Binder design against acyl-CoA binding protein from Morchella

Target sequence: MTSAEFDAAVTAVNSFKKMPSQDDALLFYAYFKTAKFGKPTDGRPGLFDMKGRYKYDAWAKAADELSPEEAQKKYIELYESKKADYEN

Starting binder sequence: MSVEEELERRILEAARGRESGDSVKSLLYNNFDLREALRLFERLVRRYSPEDARRILRIFVDYARWAYEGDPRAAREFISRLERIYREVLRAR

Predicted starting complex, target first:
């Protein structure tokens, strides 16, 4: 179950007028997946999908370090720290 | 509304010329893995008219090329899966 504050942050991030940098997008993804699903349950993507492997690895690392609730807080913190860069 | 509901809305609006494809790409990239994107695509193609489904295919193909720029093998695999799903769903209708 996710908080109203987390849900609002997700909505705001998905409404950014500018695409986040690859690094920021990766962190938003990893924290979002950890917050919603915890640890990855599917296998790591194959060698032909290197971008998918980066996303999977970021998710797996976040889920090893953070509970779903902690990942919600990290997502909100990242949003607050980055919103000025992407909202205008 | 949920991330999936908002993405579906943006995809349909983009298919009908009322939304930018860029807003779809960001939401897909930030929130969905490849498997989830393929499942969403199949659900949308089953739900909407053949004309909308064709435009939805274009949106997802454009996403695949953008998301996997610099990784042509992954882009080709993603596009191949999209096209196979599209043909199978439309054949059954």
């Amino acid at each position: 179950m996710t908080s109203a504050e987390f849900d609002a942050a997700v909505t705001a991030v998905n409404s950014f007028k500018k695409m986040p940098s690859q690094d920021d997008a990766l962190l938003f993804y990893a924290y979002f997946k950890t917050a919603k699903f915890g640890k990855p349950t599917d296998g790591r993507p194959g060698l032909f999908d290197m971008k998918g492997r980066y996303k999977y690895d970021a998710w797996a690392k976040a889920a090893d370090e953070l509970s779903p609730e902690e990942a919600q807080k990290k997502y909100i913190e990242l949003y607050e720290s980055k919103k000025a860069d992407y909202e205008n | 509304m949920s991330v999936e509901e908002e993405l579906e809305r943006r995809i349909l609006e983009a298919a009908r010329g009322r939304e930018s494809g860029d807003s779809v790409k960001s939401l897909l990239y930030n929130n969905f893995d490849l498997r989830e994107a393929l499942r969403l695509f199949e659900r949308l193609v089953r739900r909407y008219s053949p004309e909308d489904a064709r435009r939805i295919l274009r949106i997802f193909v454009d996403y695949a090329r953008w998301a996997y720029e610099g990784d042509p093998r992954a882009a080709r695999e993603f596009i191949s899966r999209l096209e196979r799903i599209y043909r199978e769903v439309l054949r059954a209708r």

All structures and binding outcomes here are computed predictions, and none has been measured in an experiment.

1. S23->Q leaves the binder about equally good in the prediction. S23, in the binder's second helix, has no steady contact, while the longer glutamine reaches a hydrogen bond to the backbone of target S15. Binder R10 meanwhile loses its bond to the backbone of target N14, so gain and loss may cancel. The starting design remains the parent sequence.

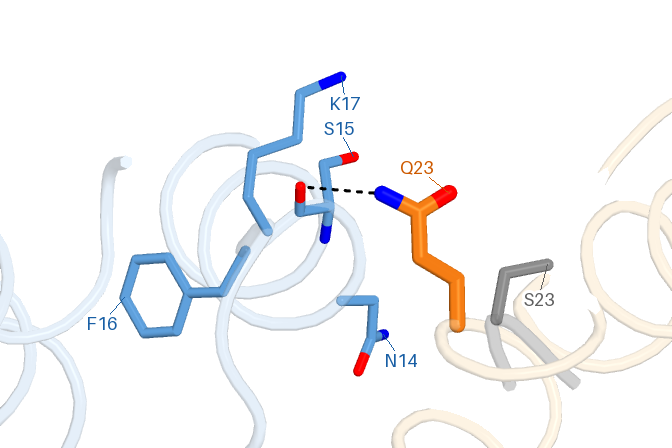
S23->Q near target N14, S15, F16 and K17, with the old side chain in gray, the new one in orange and target residues in blue. Only one of the repeated predictions is pictured each time, with dashes for its possible hydrogen bonds; the text follows the consensus of the predictions, so the two can differ.

2. For the F32->D mutant, the predicted strength of binding shrinks. Binder F32, in the loop after the second helix, hydrogen-bonds through its backbone to target K55. With aspartate, the model cannot place the binder with confidence. A small, charged side chain may be a poor substitute for the ring in supporting this loop. The swap is dropped.

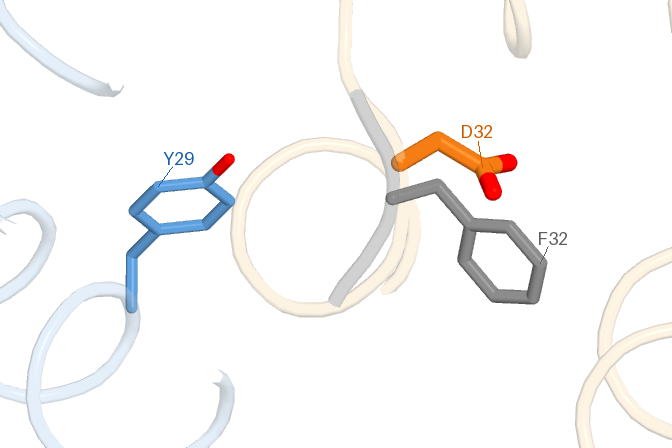
F32->D beside target Y29.

3. F32->Q with D33->E: a worse binder, as modelled. In the parent sequence, binder F32 makes its backbone bond to target K55, and binder D33 only grazes target Y29 and K33. The mutant has no reliable bound arrangement to inspect. Losing the ring again is a plausible cause, but this pair does not separate the two swaps. Neither is kept.

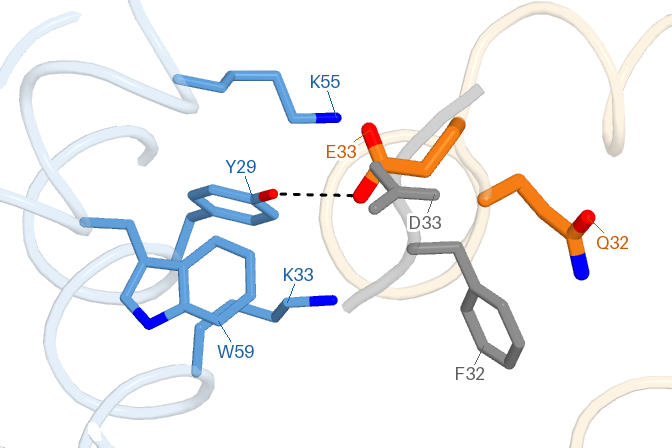
F32->Q and D33->E with target Y29, K33, K55 and W59.

4. L27->Q gives a predicted interface that is likely better than that of the parent sequence. Both side chains rest against target N14 from the binder's second helix, and binder E77 gains a contact with target F48. An amide may suit the polar N14 better than leucine's hydrocarbon does, although no new hydrogen bond appears there. This mutant becomes the parent sequence.

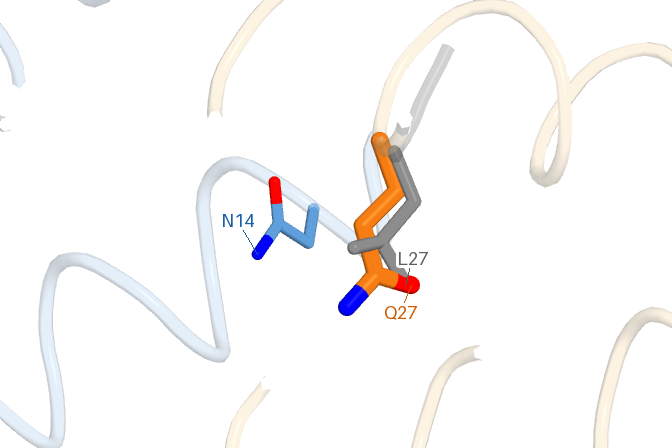
L27->Q beside target N14.

5. In the mutant with D33->N and E36->A, the modelled interaction is greatly weakened. Binder D33 lies close to the like charge of target D42, while E36, in the binder's third helix, forms a salt bridge with target K33. The swaps remove both charges, and the binder's placement becomes uncertain. Losing the salt bridge may outweigh any relief from repulsion, but neither swap is tested alone. Both are discarded.

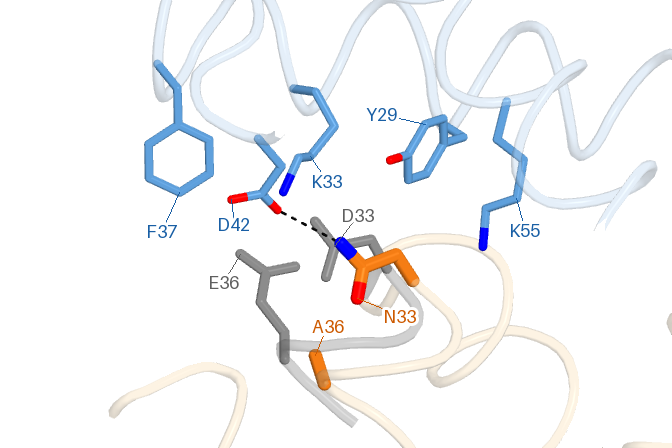
D33->N and E36->A with target Y29, K33, F37, D42 and K55.

6. F32->L leaves the binder weaker in the prediction. Leucine preserves the backbone bond to target K55, and binder Y29 even gains a contact with target K51, so the contacts do not explain the decline. Taken with the aspartate and glutamine results, it suggests that binder position 32 prefers an aromatic ring, and that hydrophobicity alone is not enough. F32 stays.

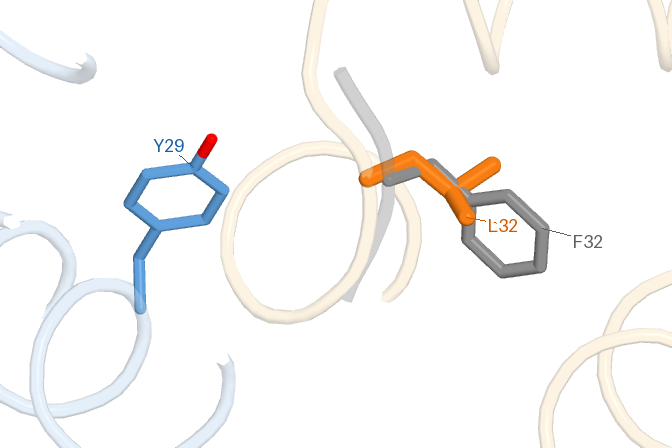
F32->L beside target Y29.

7. For S23->Q, now combined with Q27, the predicted strength of binding grows. The serine only brushes target N14, whereas glutamine hydrogen-bonds to the backbone of target S15 and packs against that residue. Unlike in mutant 1, no contact is lost elsewhere, which may be why the added reach now pays off. Q23 joins the parent sequence.

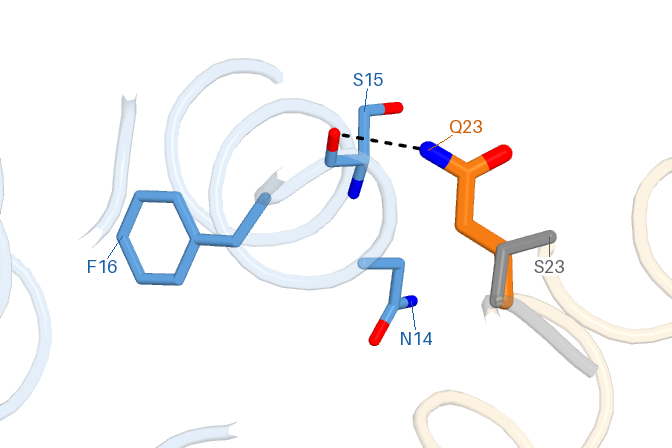
S23->Q with target N14, S15 and F16.

8. N31->H: a worse binder by prediction. At the end of the binder's second helix, N31 hydrogen-bonds to target N14 and lies against target F32. Histidine does both and adds a bond to target Y75. Binder Q23 and N30 also gain bonds to the backbones of target F16 and Y29, respectively, but N30 loses its bond to target N14. The bulkier ring may disturb the fit around N14 despite the added bonds. N31 is retained.

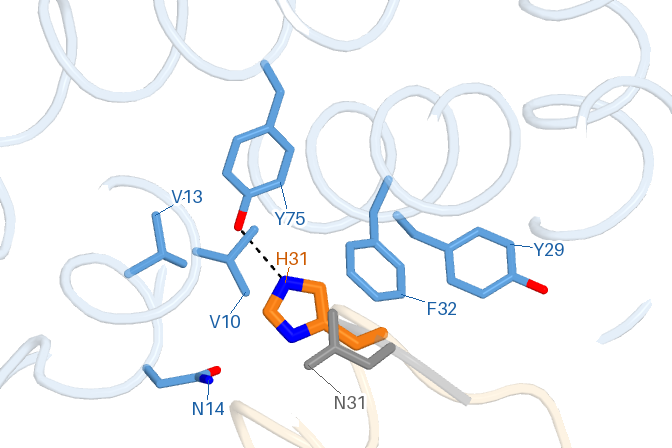
N31->H among target V10, V13, N14, Y29, F32 and Y75.

9. Q27->D gives a modelled interface that is likely far worse than that of the parent sequence. Aspartate still sits against target N14, but binder N30 loses its hydrogen bond to that residue. Leucine and glutamine are both uncharged and both fare better here, so the cost may come from holding a short, charged side chain against the target. Q27 stays.

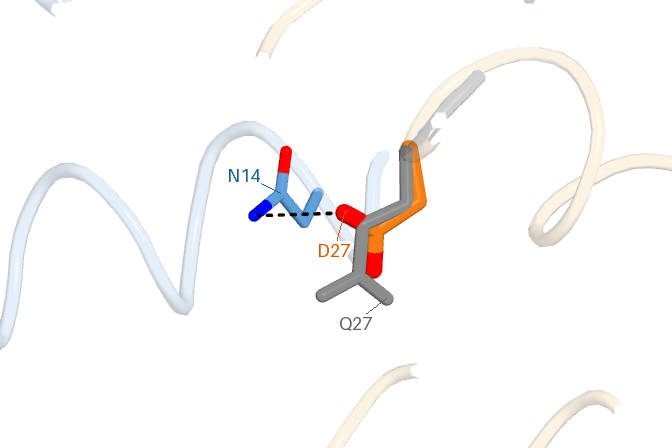
Q27->D beside target N14.

10. In the E69->D mutant, the predicted interaction is essentially preserved. E69, in the loop after the binder's fourth helix, makes only a glancing contact with target K51, and the shorter aspartate makes no steady one. Binder R73 picks up a contact with target F48. Position 69 seems too peripheral for its length to matter, and the swap is not kept.

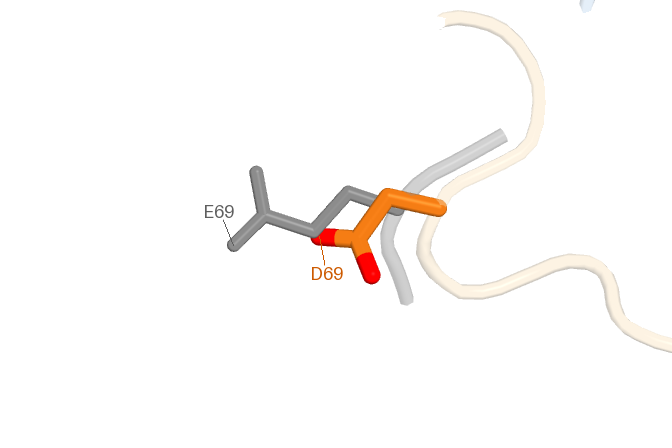
E69->D, with no target residue close enough to be drawn.

11. Y63->A leaves the binder weaker, as computed. Y63, in the binder's fourth helix, only skims target K55, and alanine has no steady contact. At target F48, binder R73 takes the place of binder E77. These small changes hardly explain the loss, though the tyrosine may help support the binder's own structure. It is retained.

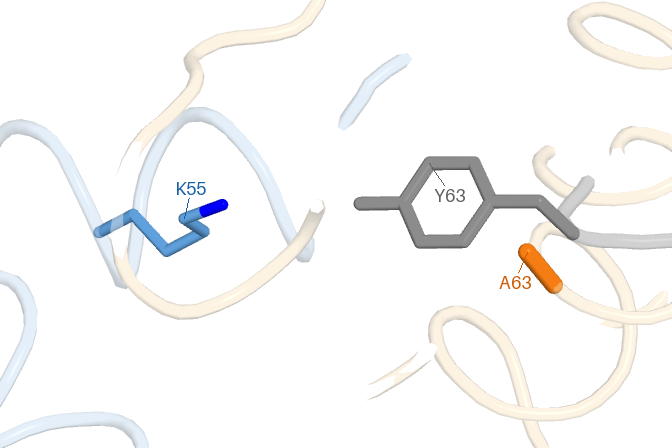
Y63->A near target K55.

12. For D33->E alone, the predicted strength of binding persists. Either acid in this binder loop sits near the like charge of target D42, and binder R10 loses its bond to the backbone of target N14 at no evident cost. This tolerance points to F32->Q as the likelier problem in mutant 3, although the parent sequence has since changed. D33 stays.

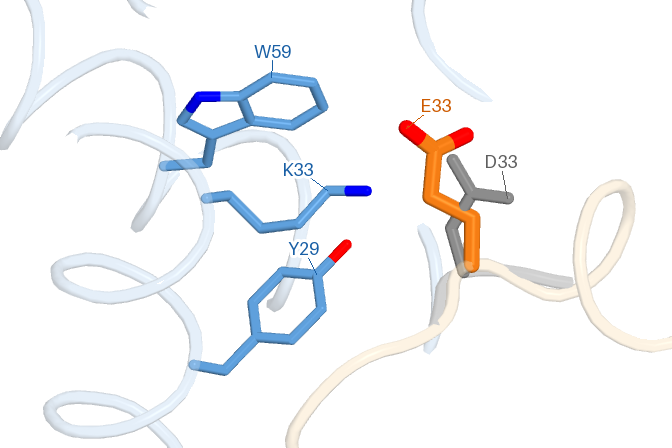
D33->E with target Y29, K33 and W59.

13. N30->M: a better binder in the model. In the binder's second helix, N30 hydrogen-bonds to target N14, whereas methionine packs against target V13, A25 and F28. Its long, flexible, nonpolar side chain suits that hydrophobic patch, and covering the patch appears to be worth more than the bond. Binder D22 and K25 also settle against target M19, and binder Q23 adds a bond to the backbone of target F16, while binder E77 leaves target F48. M30 is carried forward.

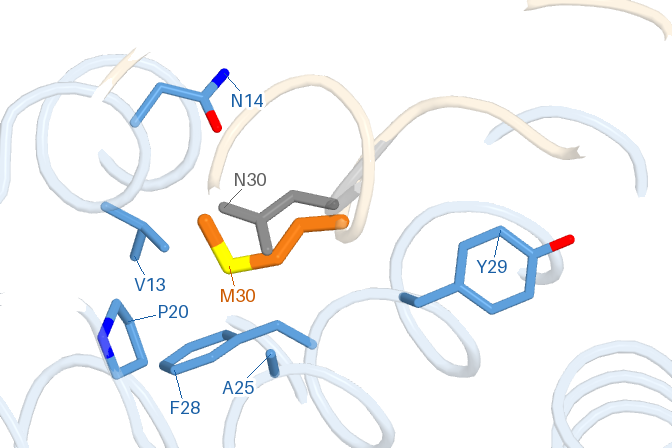
N30->M among target V13, N14, P20, A25, F28 and Y29.

14. E42->R gives a predicted interface that is likely on a par with that of the parent sequence. Neither side chain at this position in the binder's third helix has a steady target contact, which probably explains why even a charge reversal makes little difference. The swap is not adopted.

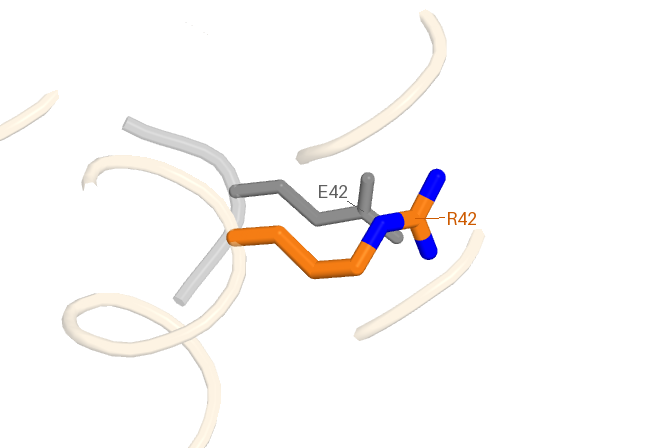
E42->R, with no target residue close enough to be drawn.

15. In the mutant with Y29->R and F32->Y, the modelled interaction is strengthened. Binder Y29, in the second helix, packs against target A25 and K55 and bonds to K55 through its backbone. Arginine gives up the packing on K55, keeps the other contacts and donates a hydrogen bond to the backbone of target P20. Binder Y32 keeps both an aromatic ring and the loop's backbone bond to target K55. The new bond to P20 may help, but neither swap can be credited alone. Both enter the parent sequence.

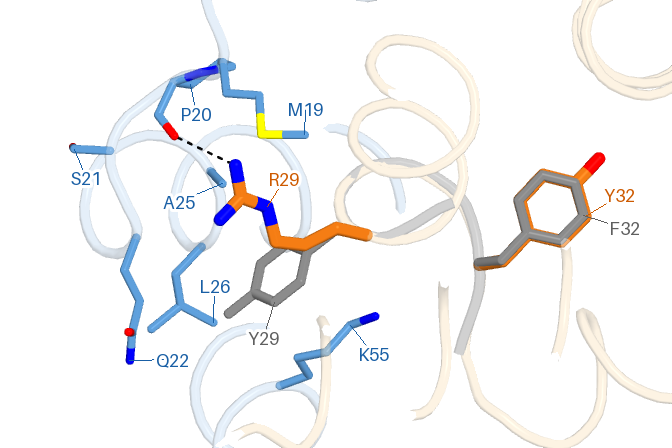
Y29->R and F32->Y with target M19, P20, Q22, A25 and K55.

16. R10->E leaves the binder weaker in the prediction. From the binder's first helix, R10 hydrogen-bonds to target S15 and to the backbone of target N14. Glutamate, shorter and unable to donate such bonds, makes no steady contact, and binder Q23 also loses its bond and packing with target S15. The arginine appears to help hold this whole polar cluster together, and it is retained.

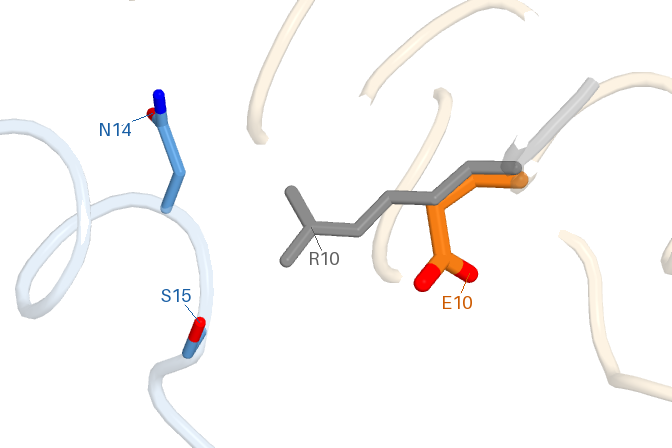
R10->E near target N14 and S15.

The best design overall is mutant 15, which carries S23->Q, L27->Q, Y29->R, N30->M and F32->Y. It is predicted to bind far better than the starting design, with a confidently modelled interface.

Final binder sequence: MSVEEELERRILEAARGRESGDQVKSQLRMNYDLREALRLFERLVRRYSPEDARRILRIFVDYARWAYEGDPRAAREFISRLERIYREVLRAR

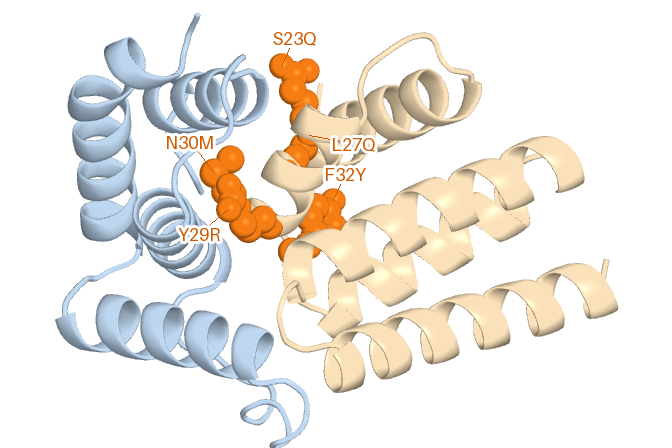
The final complex, with the target in pale blue, the binder in pale orange and the side chains that differ from the start as orange spheres.

Against this target, the predictions favor a binder whose second helix combines hydrophobic packing with polar contacts. Binder position 30 does best with methionine, which covers target V13, P20, A25 and F28. Target N14, S15 and F16 are best met by side chains that can donate hydrogen bonds: binder R10, Q23 and N31, with the uncharged Q27 packed alongside. Binder positions 29 and 32 hold target K55 through their backbones, and the favored pair is arginine at 29 with an aromatic residue at 32.

Around this core, the final model has binder R35 and E36 in salt bridges with target D42 and K33, respectively. Binder D22, K25 and W66 surround target M19, binder Y68 meets target D49 and K51, and binder V3 and R73 rest on target F32 and F48. Of these positions only 36 is varied, and never alone, so their individual worth is uncertain.

The predictions disfavor an acid at binder position 10 or 27, histidine at 31, a non-aromatic residue at 32, alanine at 63, and removing the charges at 33 and 36 together. They are indifferent to the swaps tried at binder positions 42 and 69, and to the choice of acid at 33.